# Side-chain requirements of an antibody Fv against a clostridial conserved domain protein

The target was a conserved domain protein from Clostridia, or possibly one domain of it. Its site lay mainly on β-strands, where acidic side chains sat beside hydrophobic ones, and extended onto nearby loop and helical residues.

Target sequence: MMYDVYRSLEEFIEDLETIREIEFEYNGKDYSLSYFEKVHIAEYDKPETHKEYDTIEEFLNEFKIDGIPIKELATKIKVIFH

Starting Fv: VH: QVQLQESGPGLVKPSETLSLTCTVSGFPIVLESNHWVRQAPGKGLEWLGVIDLFGDTHYNTPFTSRLTISVDTSKNQFSLKLSSVTAADTAVYYCARGFPRKFSHWGQGTLVTVSS VL: EIVLTQSPDFQSVTPKEKVTITCRASQSVSSSLHWYQQKPDQSPKLLIKHASRLQSGIPSRFSGSGSGTDFTLTINSLEAEDAATYYCQQSNSYPLTFGQGTKLEIK

Folding the sequences together gives this model.
């Protein structure tokens, strides 16, 4: 299984700003993450889990997986597509 | 529950324009890429094109001059127009969605027959 | 354009046996290769994404492997309900393309 891991939060932010379309896995769940005007995140194929944030900073602080803000998970997610 | 439903005429005359609409329920259309795929009777799957979540379109090479894919976000719909049709365009037409560029949701499909 | 060639075109197999279907790409698609099952008169259904990742809700008897140009779908203990046509699809580059299909029949 091929995947990348970000080396830092800053690398995650830069990737989201420039590539704007990231699929990742964390703790057995796949996520679809995109950035176009707003940040959009959902568990893959589960539209009821969709959330949006006006800024990347808001996303980093407010989106949580298992109670943990995504900014603290940036180096732990398995990046499937970026 | 995510559902995709194709709608449009099942019979189209040669040289006219085939026009279909995919209505998406249970999922905002702007969150994934919106694709059209067709399958001629007894044949394999053929990707036609996409309008992606950034608003950009990509069409399969044989269709670049005849195909238009568009979106209406207020109705949560995306559409296909295929001009100058012939009998070779007779197929079941599917709308499909997924991220990125793989198809986790498909409509039921609608048969479009091109005949006089 | 990336051409995907599946083998075999058709296979008739006994229940509970292991089945292997291959997909060869005309140029590298890395791991951007996905597998679909289509039963008669039904829409295709995603089975395997990114070469080897099982889609949610798909039985564990299905597995996928490979990268680059050579990919394999494996069904480890066939069930009667697995009679269908199977397609590979690459998402590495536009235009997106499908293999020609492999029809699987159960004896």

All structures and binding outcomes described here were computed rather than measured. The prefixes H: and L: mark the binder's heavy and light chains, target residues carry no prefix, and numbering is sequential along each chain. Each step altered the template, meaning the best design up to that point.

## CDR-H3 and its neighbours over the strands

The first step made the substitution L:Ser32Asn in CDR-L1, where the serine had no stable contact with the target. The variant came out ahead in the prediction and became the template. The asparagine only grazed Phe81, which did little to explain the gain.

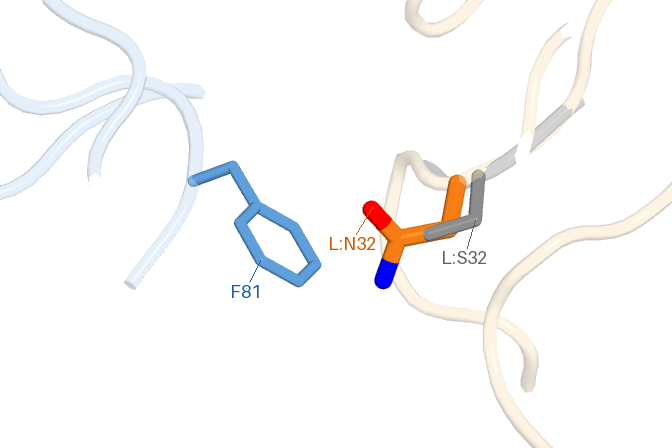
L:Ser32Asn near Phe81, with the old side chain in gray, the new one in orange and the target in blue. Here and below, any dashes link polar atoms that lie close in one sampled model; the text goes by what most predictions agree on, which may be fewer bonds.

The second step combined H:Leu53Ala in CDR-H2 with H:Pro100Ser and H:Lys102Thr in CDR-H3. The leucine had rested against Glu21 and the proline against Glu23 and Phe81, while the lysine had formed a salt bridge with Glu23 and touched Tyr44. By the model, this variant was far less likely to bind. It could not be placed reliably on the target, and no single substitution could be blamed.

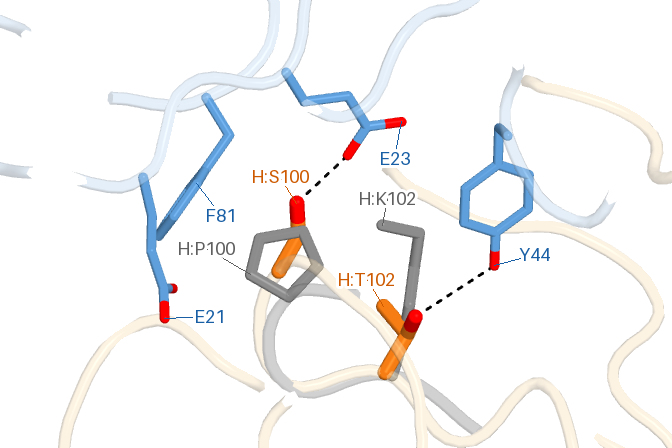
H:Pro100Ser and H:Lys102Thr with Glu21, Glu23, Tyr44 and Phe81.

Next came H:Phe99Arg and H:Arg101Leu in CDR-H3, with L:His50Lys in CDR-L2. The phenylalanine had covered Glu21, Ile22, Glu23 and Ser32, the arginine had leaned on Phe81, and the histidine had hydrogen-bonded to Glu23 and touched Ile80. The combination came out far behind in the prediction, without a dependable pose. Added positive charge, even at an acidic site, apparently could not replace the fit of the original side chains.

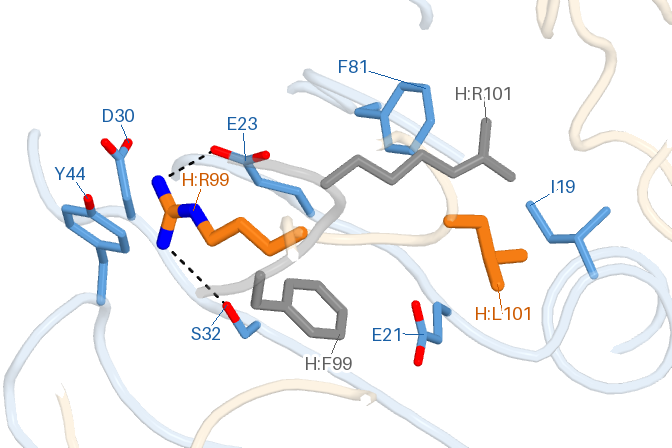
H:Phe99Arg and H:Arg101Leu among target residues including Glu21, Glu23, Ser32 and Phe81.

The fourth step paired H:Phe99Tyr, over the same strand residues, with H:Leu31Asp in CDR-H1, where the leucine had contacted the target's His40 and His50. Binding was far less likely by the model, and the arrangement of the complex was uncertain. Lost leucine packing, a new negative charge or the added hydroxyl could each have contributed.

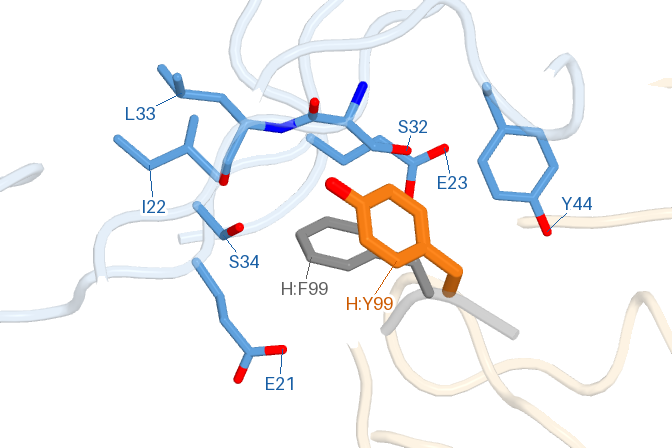
H:Phe99Tyr laid onto the earlier design's pose, near Glu21 to Glu23 and Ser32 to Ser34.

H:Pro100Ala alone then replaced the proline lying against Glu23 and Phe81. It came out far ahead in the prediction and was carried forward. The alanine kept the Phe81 contact and made a backbone hydrogen bond to Glu21, while H:Phe99 gained contact with Leu33. Proline has no amide hydrogen and restricts the backbone, so its removal probably supplied a donor and let the loop settle. Serine had offered that donor in the second step, but its hydroxyl or the accompanying substitutions may have outweighed the benefit.

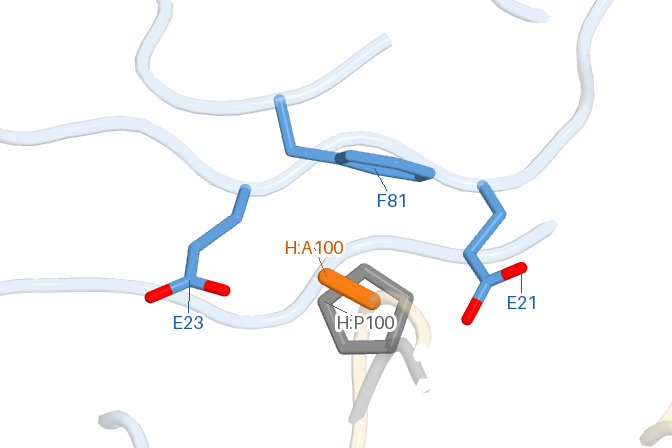
H:Pro100Ala with Glu21, Glu23 and Phe81.

The sixth step joined H:Lys102His, at the lysine contacting Glu23 and Tyr44, to L:Ser91Gly, at a CDR-L3 serine with no persistent partner. The pair was more likely to bind, by the model, and both entered the template. The histidine gave up the salt bridge but lay against Tyr44 and hydrogen-bonded to it. The glycine brushed Phe81, and H:Ala100 now reached Glu23. Either a better match to Tyr44 or extra room for CDR-H3 could have been responsible.

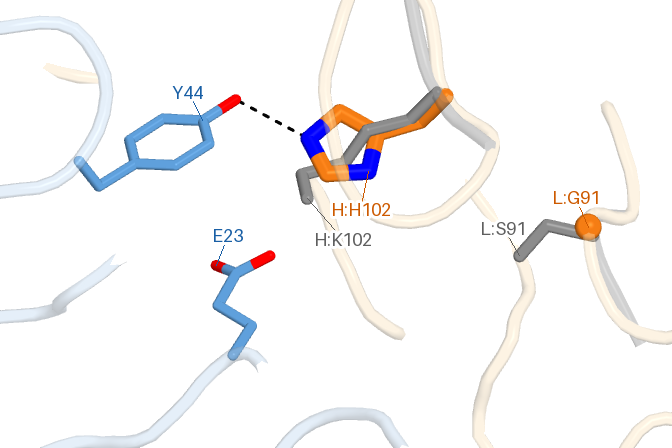
H:Lys102His and L:Ser91Gly with Glu23 and Tyr44.

## The surface around Glu21 and Glu23

H:Leu53Ala was next tested alone, shortening the side chain that rested on Glu21. In the prediction it fell far behind the template. The alanine made no lasting contact, and H:Ala100 lost Glu23, suggesting that the leucine both covered Glu21 and helped to seat CDR-H3.

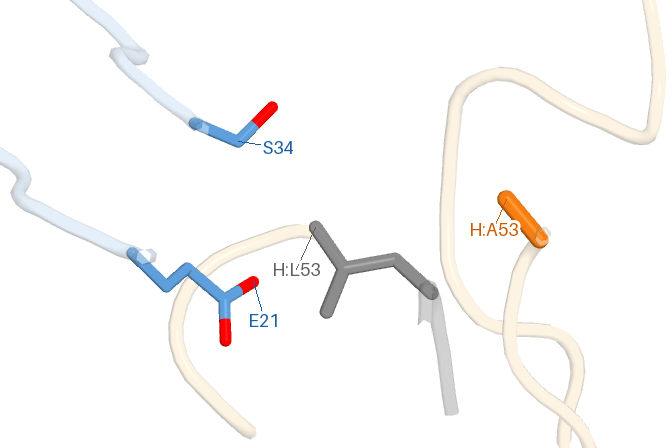
H:Leu53Ala with Glu21 and Ser34.

The eighth step introduced H:Phe99Lys and H:Arg101Ile. The phenylalanine by now spanned Glu21 to Glu23 and Ser32 to Ser34, and the arginine still met Phe81. The model rated the variant far less likely to bind and gave it no trustworthy placement. As in the third step, a flexible cation may have been a poor replacement for the ring, although both variants had also lost H:Arg101.

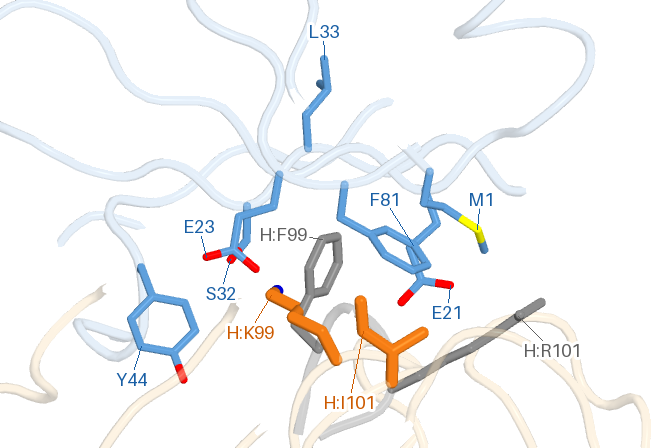
H:Phe99Lys and H:Arg101Ile laid onto the earlier design's pose, with target residues including Glu21, Glu23 and Phe81.

The ninth step isolated H:Phe99Tyr, adding a hydroxyl to the ring that spanned those two strand segments. This variant came out behind in the prediction. The tyrosine retained most of the packing and hydrogen-bonded to the backbone of Ile22, Leu33 and Ser34, but those bonds perhaps did not repay the cost of stripping water from its hydroxyl. The larger loss in the fourth step suggested that H:Leu31Asp had done additional harm, though the templates differed.

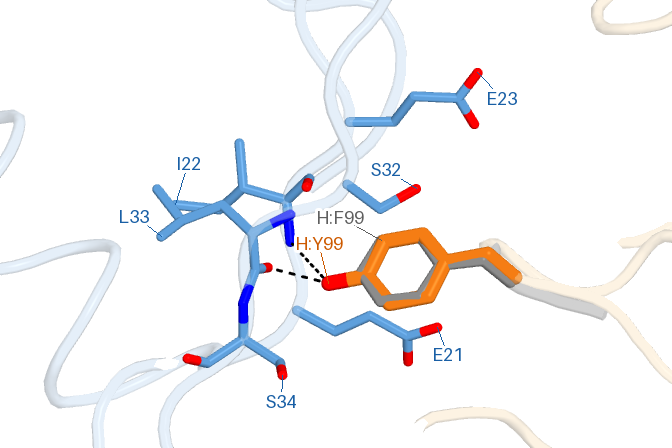
H:Phe99Tyr with Glu21 to Glu23 and Ser32 to Ser34.

H:Phe99His then replaced the same ring, while L:His50Gly removed a side chain that hydrogen-bonded to Glu23 and touched Ile80 and Phe81. The result was less likely to bind, by the model. H:His99 still covered Glu21 to Glu23 and Ser32, and hydrogen-bonded to Glu23 and the Leu33 backbone, whereas the glycine scarcely reached Phe81. CDR-H1 contacts rearranged, H:Ala100 lost Glu23, and H:Arg101 lost Phe81. A smaller ring seemed to preserve part of the fit, but its effect could not be separated from that of the glycine.

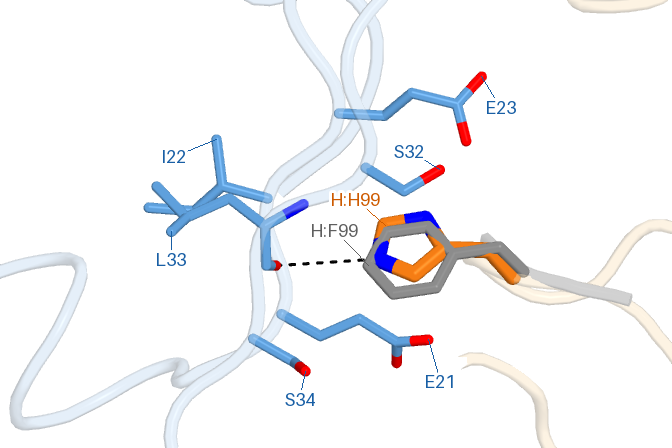
H:Phe99His with Glu21 to Glu23 and Ser32 to Ser34.

The eleventh step comprised H:Leu53Met, H:Ser104Val in CDR-H3 and L:Arg53Ile in CDR-L2. The leucine had contacted Glu21, the serine had skimmed Tyr44 and Asp45, and the arginine had lain on Ile80 while forming salt bridges with Glu25 and Asp30. Together they came out far behind in the prediction. The binder shifted, and none of the new side chains held a steady contact. Lost charge pairing and lost leucine packing were both plausible causes.

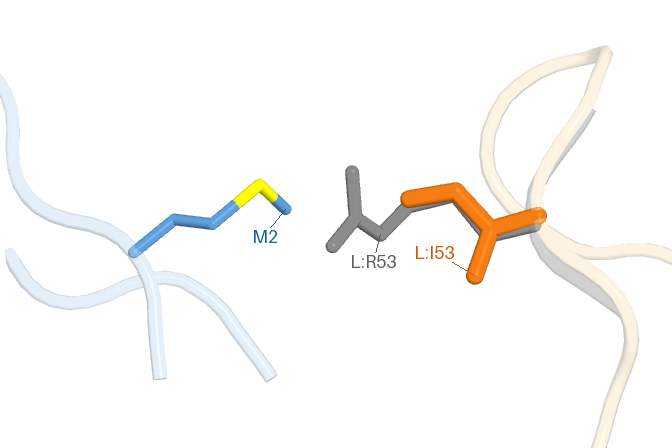
L:Arg53Ile near the target's Met2, with the old binder laid onto the new pose.

H:Phe99Leu exchanged the ring across the strands for a branched aliphatic side chain. By the model, binding became far less likely. The leucine touched only Glu21, and H:Leu53, H:Ala100 and H:Arg101 lost their respective contacts with Glu21, Glu23 and Phe81. Hydrophobicity alone appeared insufficient, and a broad, flat ring probably held its neighbours in position.

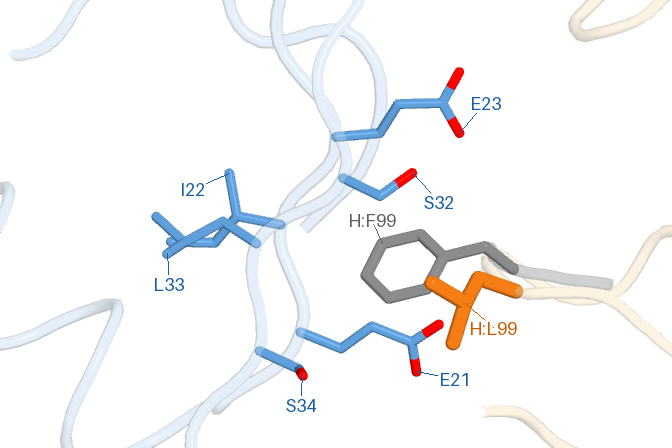
H:Phe99Leu with Glu21 to Glu23 and Ser32 to Ser34.

## The strands and their flanking loops

The thirteenth step made H:Phe54Met in CDR-H2, where the ring had met Arg20, Glu21 and Phe36. It came out about level in the prediction, and the template was retained. Methionine kept only Phe36 and H:Ala100 lost Glu23, but H:Phe27 reached Asp45 and H:Val30 reached His40. H:Glu32 also approached the like-charged Asp45. These changes may have balanced, or hydrophobic contact with Phe36 may have been the main requirement here.

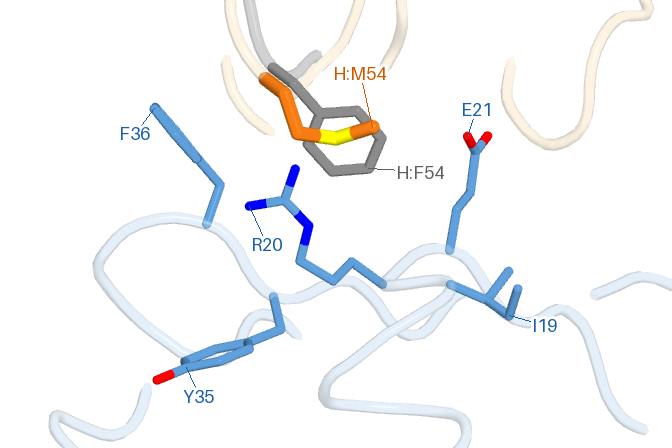
H:Phe54Met with Ile19, Arg20, Glu21, Tyr35 and Phe36.

H:Phe99Leu was then combined with H:Arg101Lys and, in CDR-L1, L:Ser31Lys. The phenylalanine had spanned the strands, the arginine had contacted Phe81, and the serine had just reached Met1. The prediction put this variant far behind. Leucine again held only Glu21, H:Lys101 grazed Phe81, and L:Lys31 found no stable partner. H:Leu53 and H:Ala100 lost the same contacts as with H:Phe99Leu alone, so removal of the ring was probably enough to explain the result.

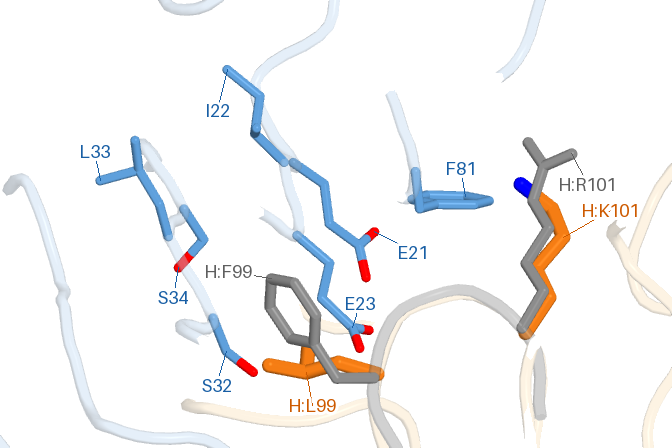
H:Phe99Leu and H:Arg101Lys with Glu21 to Glu23, Ser32 to Ser34 and Phe81.

The fifteenth step brought together H:Phe27Asn and H:Val30His in CDR-H1 and L:Gln55Phe in CDR-L2. H:Phe27 had rested on the target's Pro47 and His50, the valine had lacked a consistent contact, and the glutamine had lightly touched Tyr44 and Asp45. This variant was more likely to bind, by the model, and became the template. The asparagine kept Pro47, the histidine brushed His40, and L:Phe55 packed against Tyr44 and Asp45, although H:Glu32 again lay near Asp45. Aromatic packing on Tyr44 was a plausible source of the gain, but none of the substitutions was tested alone.

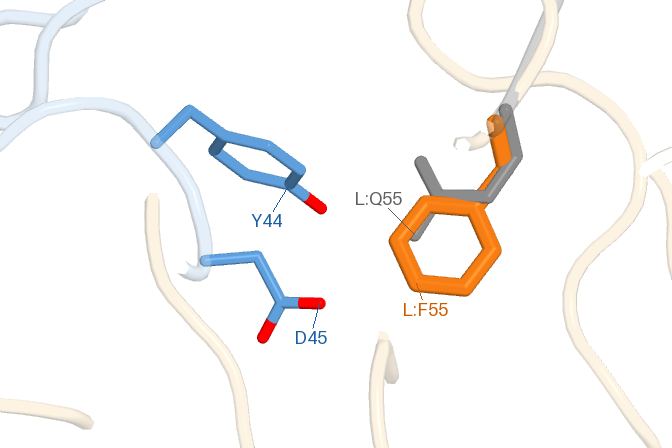
L:Gln55Phe with Tyr44 and Asp45.

## The interface as a whole

The best design carried H:Phe27Asn, H:Val30His, H:Pro100Ala, H:Lys102His, L:Ser32Asn, L:Gln55Phe and L:Ser91Gly. It came out far ahead of the starting Fv in the prediction, with a confidently modelled interface.

Its sequence was: VH: QVQLQESGPGLVKPSETLSLTCTVSGNPIHLESNHWVRQAPGKGLEWLGVIDLFGDTHYNTPFTSRLTISVDTSKNQFSLKLSSVTAADTAVYYCARGFARHFSHWGQGTLVTVSS VL: EIVLTQSPDFQSVTPKEKVTITCRASQSVSSNLHWYQQKPDQSPKLLIKHASRLFSGIPSRFSGSGSGTDFTLTINSLEAEDAATYYCQQGNSYPLTFGQGTKLEIK

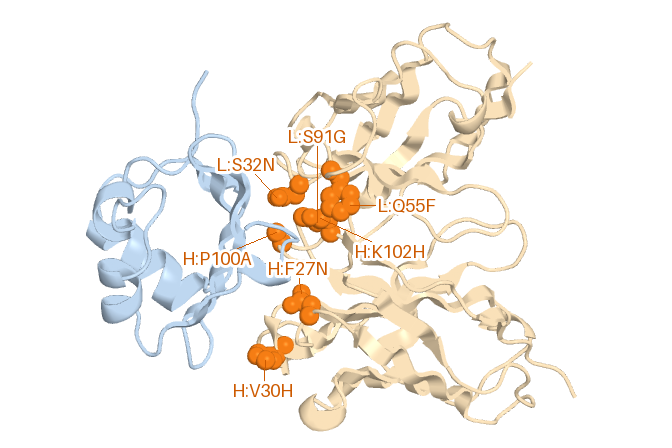
The whole final complex, with the target in pale blue, the binder in pale orange and the side chains that differ from the start as orange spheres.

At the centre of the site, the predictions favored a flat, nonpolar ring at H:Phe99, a small residue with a free backbone amide at H:Ala100, and the hydrophobic bulk of H:Leu53 against Glu21. They also favored L:Asn32 for reasons that remained unclear, and tolerated methionine in place of H:Phe54.

Evidence for the surrounding positions came from combined substitutions and was less certain. The favored design placed the rings of H:His102 and L:Phe55 against Tyr44, H:Leu31 against the target's His40 and His50, and H:Arg101 against Phe81. It met the acidic residues with a hydrogen bond from L:His50 and salt bridges from L:Arg53 and the unvaried framework residue L:Lys49.

The predictions disfavored proline in place of H:Ala100, shortening of H:Leu53, and every variant that replaced H:Phe99, especially those without an aromatic ring there. Despite the acidity of the site, neither added positive charge nor extra hydrogen bonds made up for losing that phenylalanine in the model.